The target was dihydrofolate reductase from the Vibrio harveyi group.

Target sequence: MIRLVVALTEDHVIAKNGELPFHLSDDLKHFKALTKGRTVVMGRKTYDSIGQPLPDRKNVIMMRYPHAIENAYVVDGTKQLFGFFGNDFDVIGGSEIYRLFLEMGVIDELIVTHIHDTVKEGVLTRMPADFLDGFIKKETLFAQDKDENNDASFTVVRYVRSEKE

Starting minibinder sequence: MSRPEKVLKKLEKYFSPSEIFVVMNLVEVFREFESKLSEEEVKSALKERAKAMFPGVDSDEVVEKLFNLSKEERKELLEEVEELLEEYQ

Predicted starting complex, target first:
Amino acid sequence: MIRLVVALTEDHVIAKNGELPFHLSDDLKHFKALTKGRTVVMGRKTYDSIGQPLPDRKNVIMMRYPHAIENAYVVDGTKQLFGFFGNDFDVIGGSEIYRLFLEMGVIDELIVTHIHDTVKEGVLTRMPADFLDGFIKKETLFAQDKDENNDASFTVVRYVRSEKE
Amino acid sequence: MSRPEKVLKKLEKYFSPSEIFVVMNLVEVFREFESKLSEEEVKSALKERAKAMFPGVDSDEVVEKLFNLSKEERKELLEEVEELLEEYQ
Repeated sequence: MIRLVVALTEDHVIAKNGELPFHLSDDLKHFKALTKGRTVVMGRKTYDSIGQPLPDRKNVIMMRYPHAIENAYVVDGTKQLFGFFGNDFDVIGGSEIYRLFLEMGVIDELIVTHIHDTVKEGVLTRMPADFLDGFIKKETLFAQDKDENNDASFTVVRYVRSEKE
Repeated sequence: MSRPEKVLKKLEKYFSPSEIFVVMNLVEVFREFESKLSEEEVKSALKERAKAMFPGVDSDEVVEKLFNLSKEERKELLEEVEELLEEYQ
């Protein structure tokens, strides 16, 4: 099963000036629990932003011109990824990696943190407007109000691919 | 266990995650050299090529580990890696 895991604003912003647009401690806690023990797949920029491999899971970094990274797996494309990691992983960003997997049509589930706010300034990176096309809401996993540890309220939703052929 | 998981686990017995990246990319080069050179010449040629391809990794250590396997084990392992890569092209 391939899952895409993303947090975005009401206007689909996933990054501001190359960074997460909001500090959401309980979304981060949820993300770590959700992906623990799995394989996580990310691009170079997302890895650089995290700074080190996430503990308790296999970290796979996709790079066009790869080099070795200590305690992480590196692949140069989808051939090496699917060849060695099969079809059982979580795609965790960034925008180019999300776009790649959405365009291939291989995502089984979307785990989406809907941030109930917008971002007005900065260099903004967005998910495609139609990224939910072909998916239906299956369940709400949890919701969090704005508080001292979360800069905005948010709702985490699981989407599954529509079975309509 | 799936075939990719079995092969990856086999590689993890001998190689770190970063070293597995080197092995993944040496399979084609190894096959090229094996068809033309003696085993000792293949080892030396692989070390030279891997050093040029992966200057940020101790690729000599990767090739040494690969050749510390028996000839039969090395051939089987590299064939399994090649088959996985070909299946998903």

All structures and binding outcomes described here came from computational prediction, and none was measured in an experiment.

Round 1 made the change S18→P in the binder's second helix, and the score was essentially unmoved. Serine had rested against A68 in a target loop, and proline did the same. Elsewhere, binder L8 picked up a contact with target K58, while binder Q89 lost one with target K79. Proline is often tolerated near the start of a helix, which may explain the small effect. The starting design remained the parent sequence, the best so far and the basis for the next change.

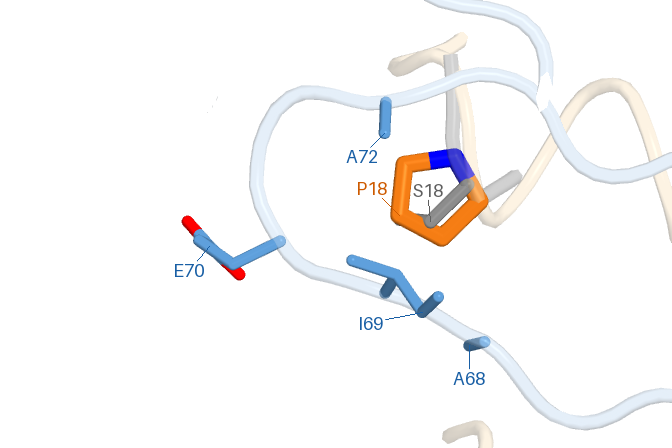
S18→P beside target A68, I69, E70 and A72, with the old side chain in gray, the new one in orange and the target's residues in blue. The close-ups each come from a single predicted structure, whose polar contacts are dashed; the text goes by what most predictions agree on, which may be fewer bonds.

Round 2 combined L84→M and L85→V in the binder's fifth helix, and the result was inferior by the score. Both leucines had leaned on target F84, with binder L84 also reaching target G83 and binder L85 reaching target Q80. The variant could not be placed reliably on the target. Methionine is more flexible than leucine, and valine is shorter and less suited to a helix, so either could have loosened the fit. Neither change was kept.

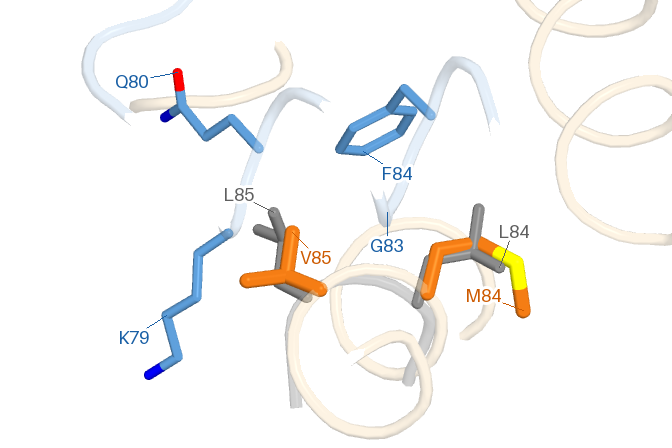
L84→M and L85→V in the binder, with target K79, Q80, G83 and F84.

In round 3, Y88→W, further along the same helix, left predicted affinity about where it was. The tyrosine had lain against target F82 and G83, where glycine's lack of a side chain can let a flat ring approach the backbone. With tryptophan, the binding geometry was too uncertain to show whether the larger ring did likewise. The parent sequence kept its tyrosine.

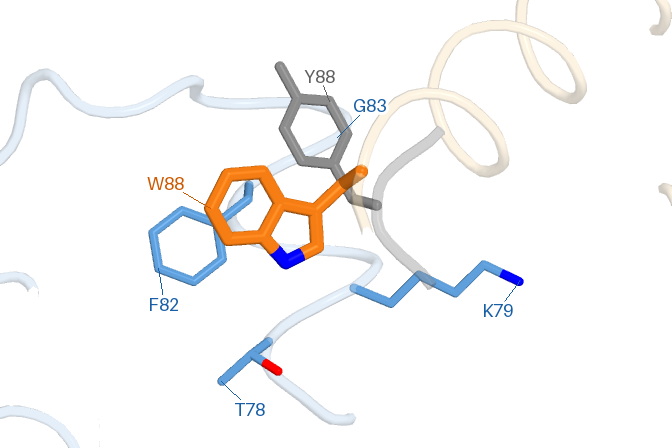
Y88→W near target T78, K79, F82 and G83.

M24→L, tested in the second helix in round 4, was expected to reduce affinity. Methionine had fitted against target Q80 and F84, whereas the leucine variant gave no trustworthy model of the complex. Both residues are hydrophobic, so the site may have depended on methionine's long, unbranched shape. The methionine stayed.

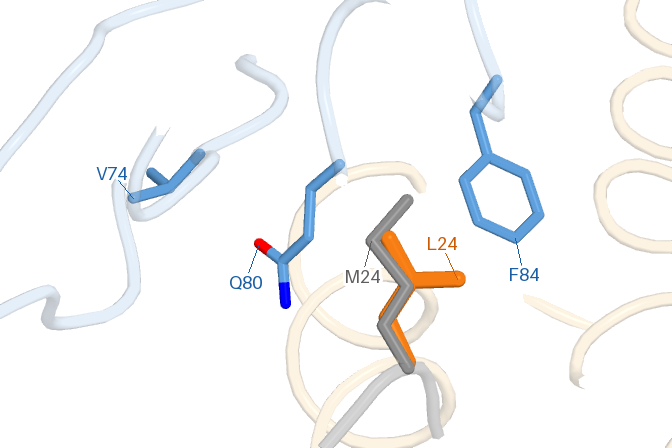
M24→L with target V74, Q80 and F84.

Round 5 paired N25→K in the second helix with Y88→H in the fifth, and this design was superior by the score. Asparagine had made a hydrogen bond to target Q80. Lysine instead lay against target D76 and formed a salt bridge with it, a natural pairing for an acidic loop residue. Histidine preserved the tyrosine's contacts with target F82 and G83. The salt bridge was a plausible source of the gain, although neither change was tested alone. Both entered the parent sequence.

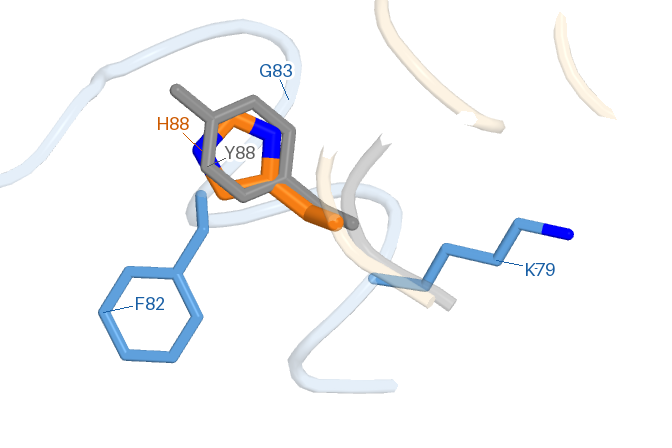
Y88→H beside target K79, F82 and G83.

Round 6 brought P17→F and K25→D to the second helix, and together they were expected to reduce affinity. Proline had sat against target A72 and Y73, and lysine had paired with target D76. No dependable placement emerged for the variant. Aspartate could not form that salt bridge and may have been repelled by D76, while phenylalanine may have been too bulky for the proline's site. Both changes were discarded.

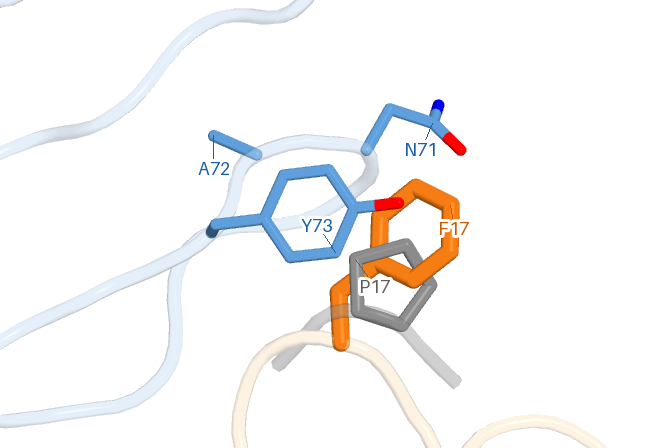
P17→F near target N71, A72 and Y73.

Round 7 applied S18→P to the updated parent sequence and gave a design that was inferior by the score. Proline again kept the contact with target A68. The only loss was the close packing of binder K25 against target D76, though their salt bridge survived. These contacts did not clearly explain why a change that had been neutral before now carried a cost. Serine was retained.

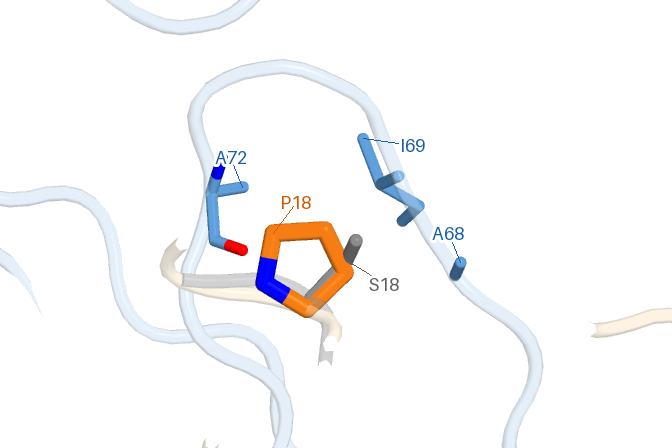
S18→P with target A68, I69 and A72.

For round 8, P4→V in the first helix was joined by P17→Q in the second, and the score judged the pair inferior. Valine touched target F84 as proline had. Glutamine stayed against target Y73 and made hydrogen bonds to it and to the backbone of target A72. Binder I20 also gained a contact with target Y73, while binder V57 lost its contact with target A68. Extra hydrogen bonds were therefore no guarantee of a better design. Both prolines lay near the start of a helix, where their rigidity may have helped, and both were kept.

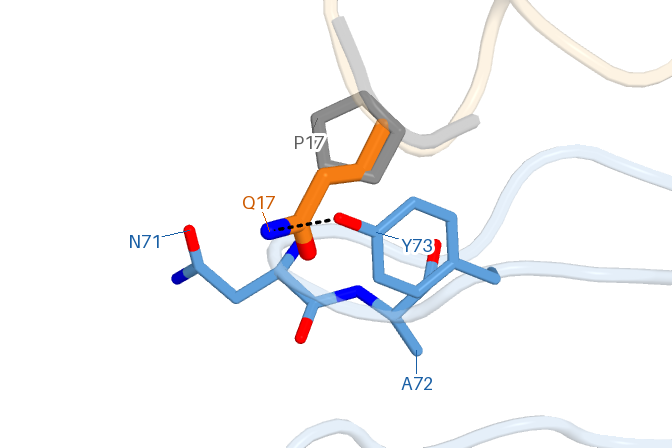
P17→Q alongside target N71, A72 and Y73.

Round 9 introduced F21→Y in the second helix and F54→L in a binder loop, a combination expected to enhance affinity greatly. F21 had contacted target P66, H67 and V74. Tyrosine kept P66 and V74, extended to D76 and Q80, and made a hydrogen bond to D76, as its added hydroxyl allowed. F54 had made no lasting contact, but leucine settled against target P66, H67, A68 and V74, a largely nonpolar patch suited to an aliphatic side chain.

The surrounding contacts shifted too. Binder S18 gained hydrogen bonds to the backbone of target I69 and A72, and binder P55 met target H67. Binder V57 left target A68, and binder K25 kept only its salt bridge to target D76. Positions 21 and 54 appeared to cover this surface cooperatively, but their contributions could not be separated. Both changes were carried into the parent sequence.

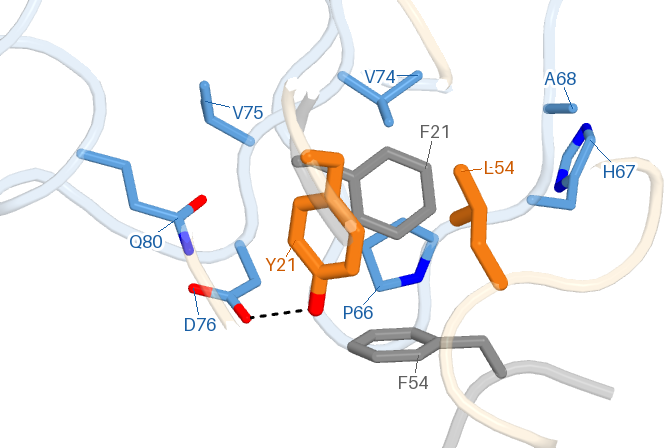
F21→Y and F54→L with target P66, H67, A68, V74, V75, D76 and Q80.

L26→I, the second-helix change in round 10, made no appreciable difference to the score. Neither side chain had a persistent contact with the target, so a similar result for two similar residues was unsurprising. Binder S18 added a hydrogen bond between its own backbone and that of target A72, with no evident benefit. The change was not adopted.

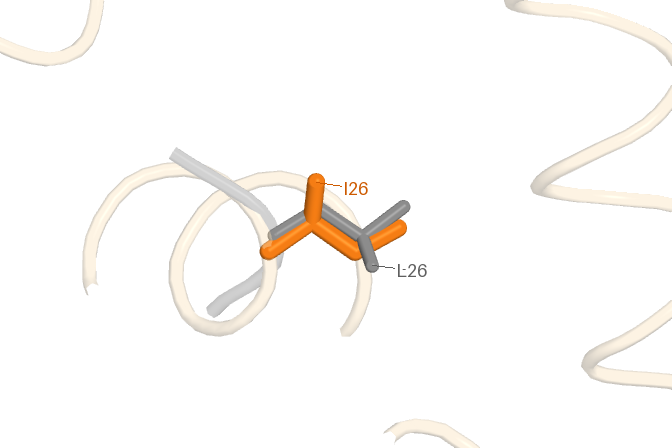
L26→I, with no target residue close enough to be drawn.

Round 11 restored two starting residues through K25→N and H88→Y, and predicted affinity was about the same. Asparagine gave up the salt bridge and only grazed target D76 and Q80, while tyrosine took over histidine's contacts with target F82 and G83. The advantage seen in round 5 thus depended on its context. One possibility was that the lysine mattered less once binder Y21 also engaged target D76. The parent sequence retained K25 and H88.

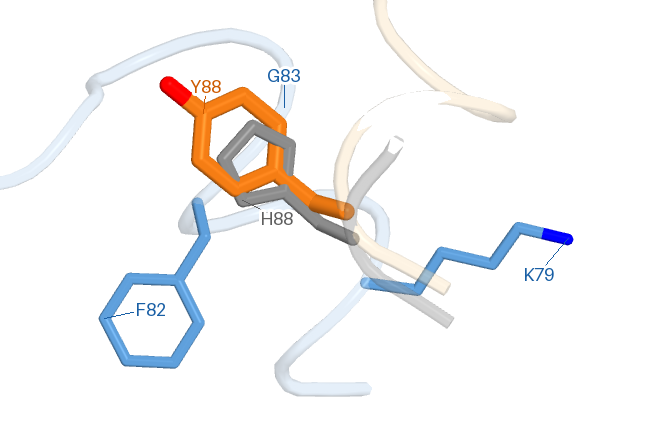
H88→Y next to target K79, F82 and G83.

Round 12 returned to S18→P, which this time scored level with the parent sequence. Proline still touched target A68, but having neither a hydroxyl nor a backbone NH, it lost serine's hydrogen bonds to the backbone of target I69 and A72. Those bonds therefore seemed dispensable, or else proline's rigidity made up for them. With nothing gained, serine stayed.

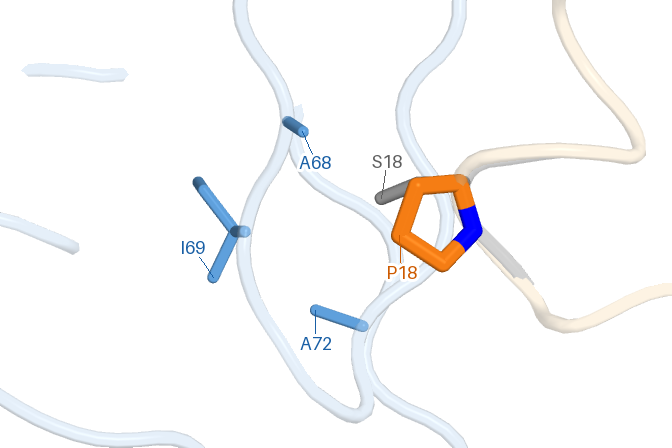
S18→P beside target A68, I69 and A72.

In round 13, L8→D in the first helix was expected to reduce affinity. Leucine had packed against target F85, whereas aspartate touched target F84 instead. Binder P4 and V81 both lost contact with target F84, although binder I20 gained it, and binder S18 lost its hydrogen bond to target A72. Placing a charge beside two phenylalanines probably carried a cost in displaced water and disturbed the hydrophobic cluster around them. Leucine was kept.

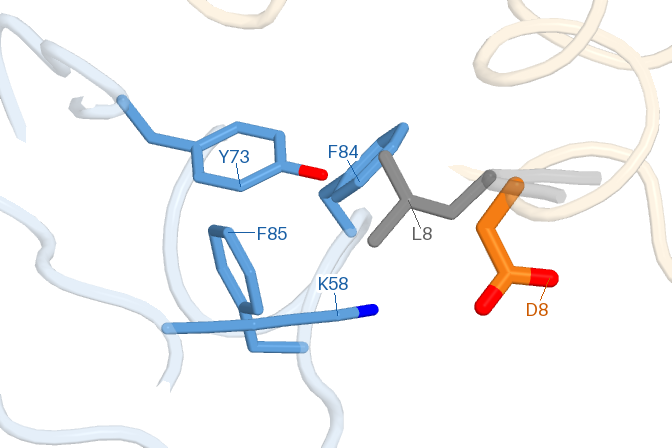
L8→D with target K58, Y73, F84 and F85.

Round 14 put P17→Q in the second helix together with L54→E in the loop, and the design was far inferior by the score. Glutamine contacted target N71, A72 and Y73 and made a hydrogen bond to the A72 backbone. Glutamate abandoned the patch that leucine had covered and touched only target Y65. Binder S18 lost its hydrogen bonds to the target loop and binder P55 lost target H67, while binder E12 gained packing against target Y73. A charged residue's poor match to the nonpolar patch was a likely cause, but P17→Q had also featured in the decline of round 8 and may have contributed. Neither change was retained.

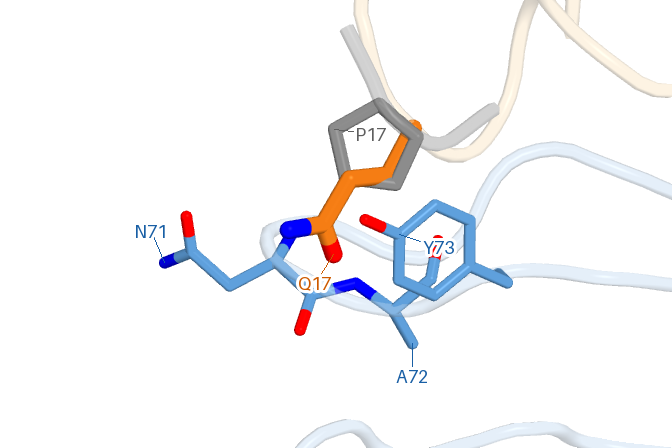
P17→Q near target N71, A72 and Y73.

Round 15 tested E12→L in the first helix, and this single change was expected to enhance affinity. Glutamate had formed a salt bridge with target K58 and a hydrogen bond with target Y73. Leucine made neither and only brushed Y73. The backbone hydrogen bond between binder S18 and target A72 appeared again, but it had brought no benefit in round 10, so the contacts did not account for the gain. Leucine may have stabilized the helix, or the polar interactions may have been worth little in competition with water. L12 joined the parent sequence.

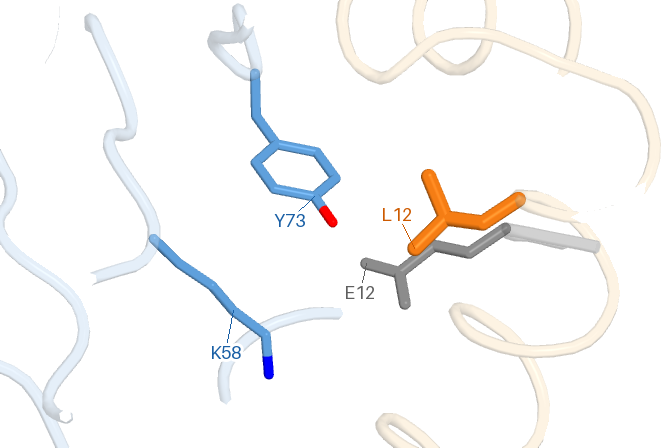
E12→L with target K58 and Y73.

Round 16 combined Y21→H in the second helix with H88→T in the fifth, and the pair was expected to reduce affinity sharply. Histidine at position 21 still met target P66 and V74, but it lost target Q80 and D76, including the hydrogen bond. Threonine maintained the contacts with target F82 and G83. Binder S18 lost its hydrogen bonds to the backbone of target I69 and A72, and binder L54 lost target P66. New contacts from binder V7 to target F84 and from binder L85 to target K79 did not compensate. The pattern suggested that histidine was too short to replace tyrosine, though a cost from threonine could not be excluded. Both changes were dropped.

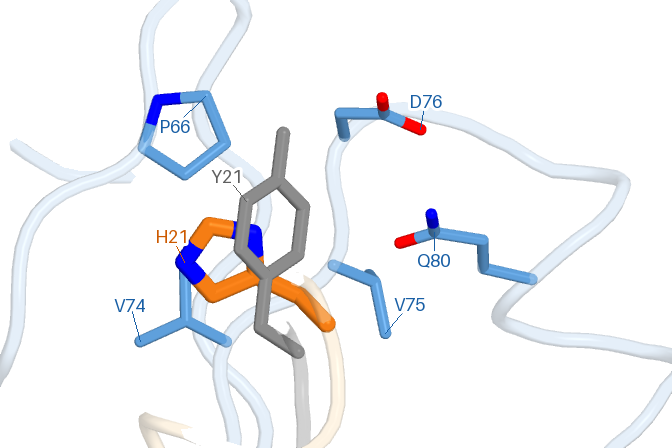
Y21→H with target P66, V74, V75, D76 and Q80.

The best design overall was the one from round 15, carrying E12→L, F21→Y, N25→K, F54→L and Y88→H. It was far superior to the starting design by the score, and its interface was predicted with confidence.

Final minibinder sequence: MSRPEKVLKKLLKYFSPSEIYVVMKLVEVFREFESKLSEEEVKSALKERAKAMLPGVDSDEVVEKLFNLSKEERKELLEEVEELLEEHQ

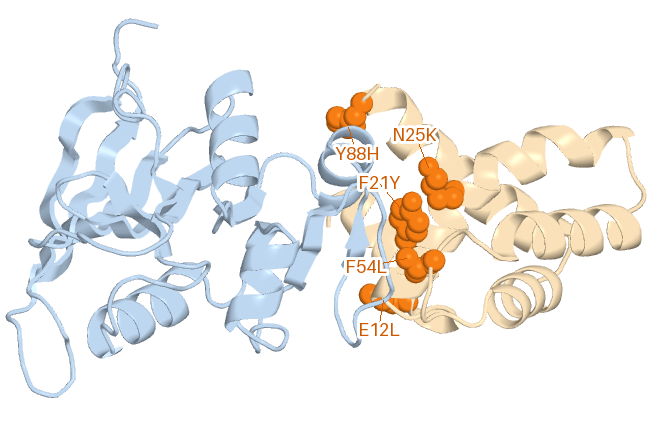
The whole final complex, with the target in pale blue, the binder in pale orange and the side chains that differ from the start as orange spheres.

Taken together, the predictions favored a binder that covered two mostly hydrophobic areas of this target. Around target F84 and F85, they favored nonpolar side chains at binder P4, L8, L11, M24, V81, L84 and L85, with methionine preferred to leucine at position 24. Over target P66, H67, A68 and V74, they favored leucine at binder position 54 together with tyrosine at 21, which was long enough to make a hydrogen bond to target D76 as well.

Around these areas, the best design had proline at binder position 17 against target A72 and Y73, and serine at 18, where proline never helped. Lysine at 25 complemented target D76, and histidine at 88 lay on target F82 and G83, though asparagine and tyrosine together served about as well once Y21 and L54 were present. At position 12, leucine was favored over a glutamate that made a salt bridge. The predictions argued against aspartate at position 8 and, less directly because they came in paired changes, against acidic residues at 25 or 54, a shorter ring at 21, and replacing the proline at 17 or the leucines at 84 and 85.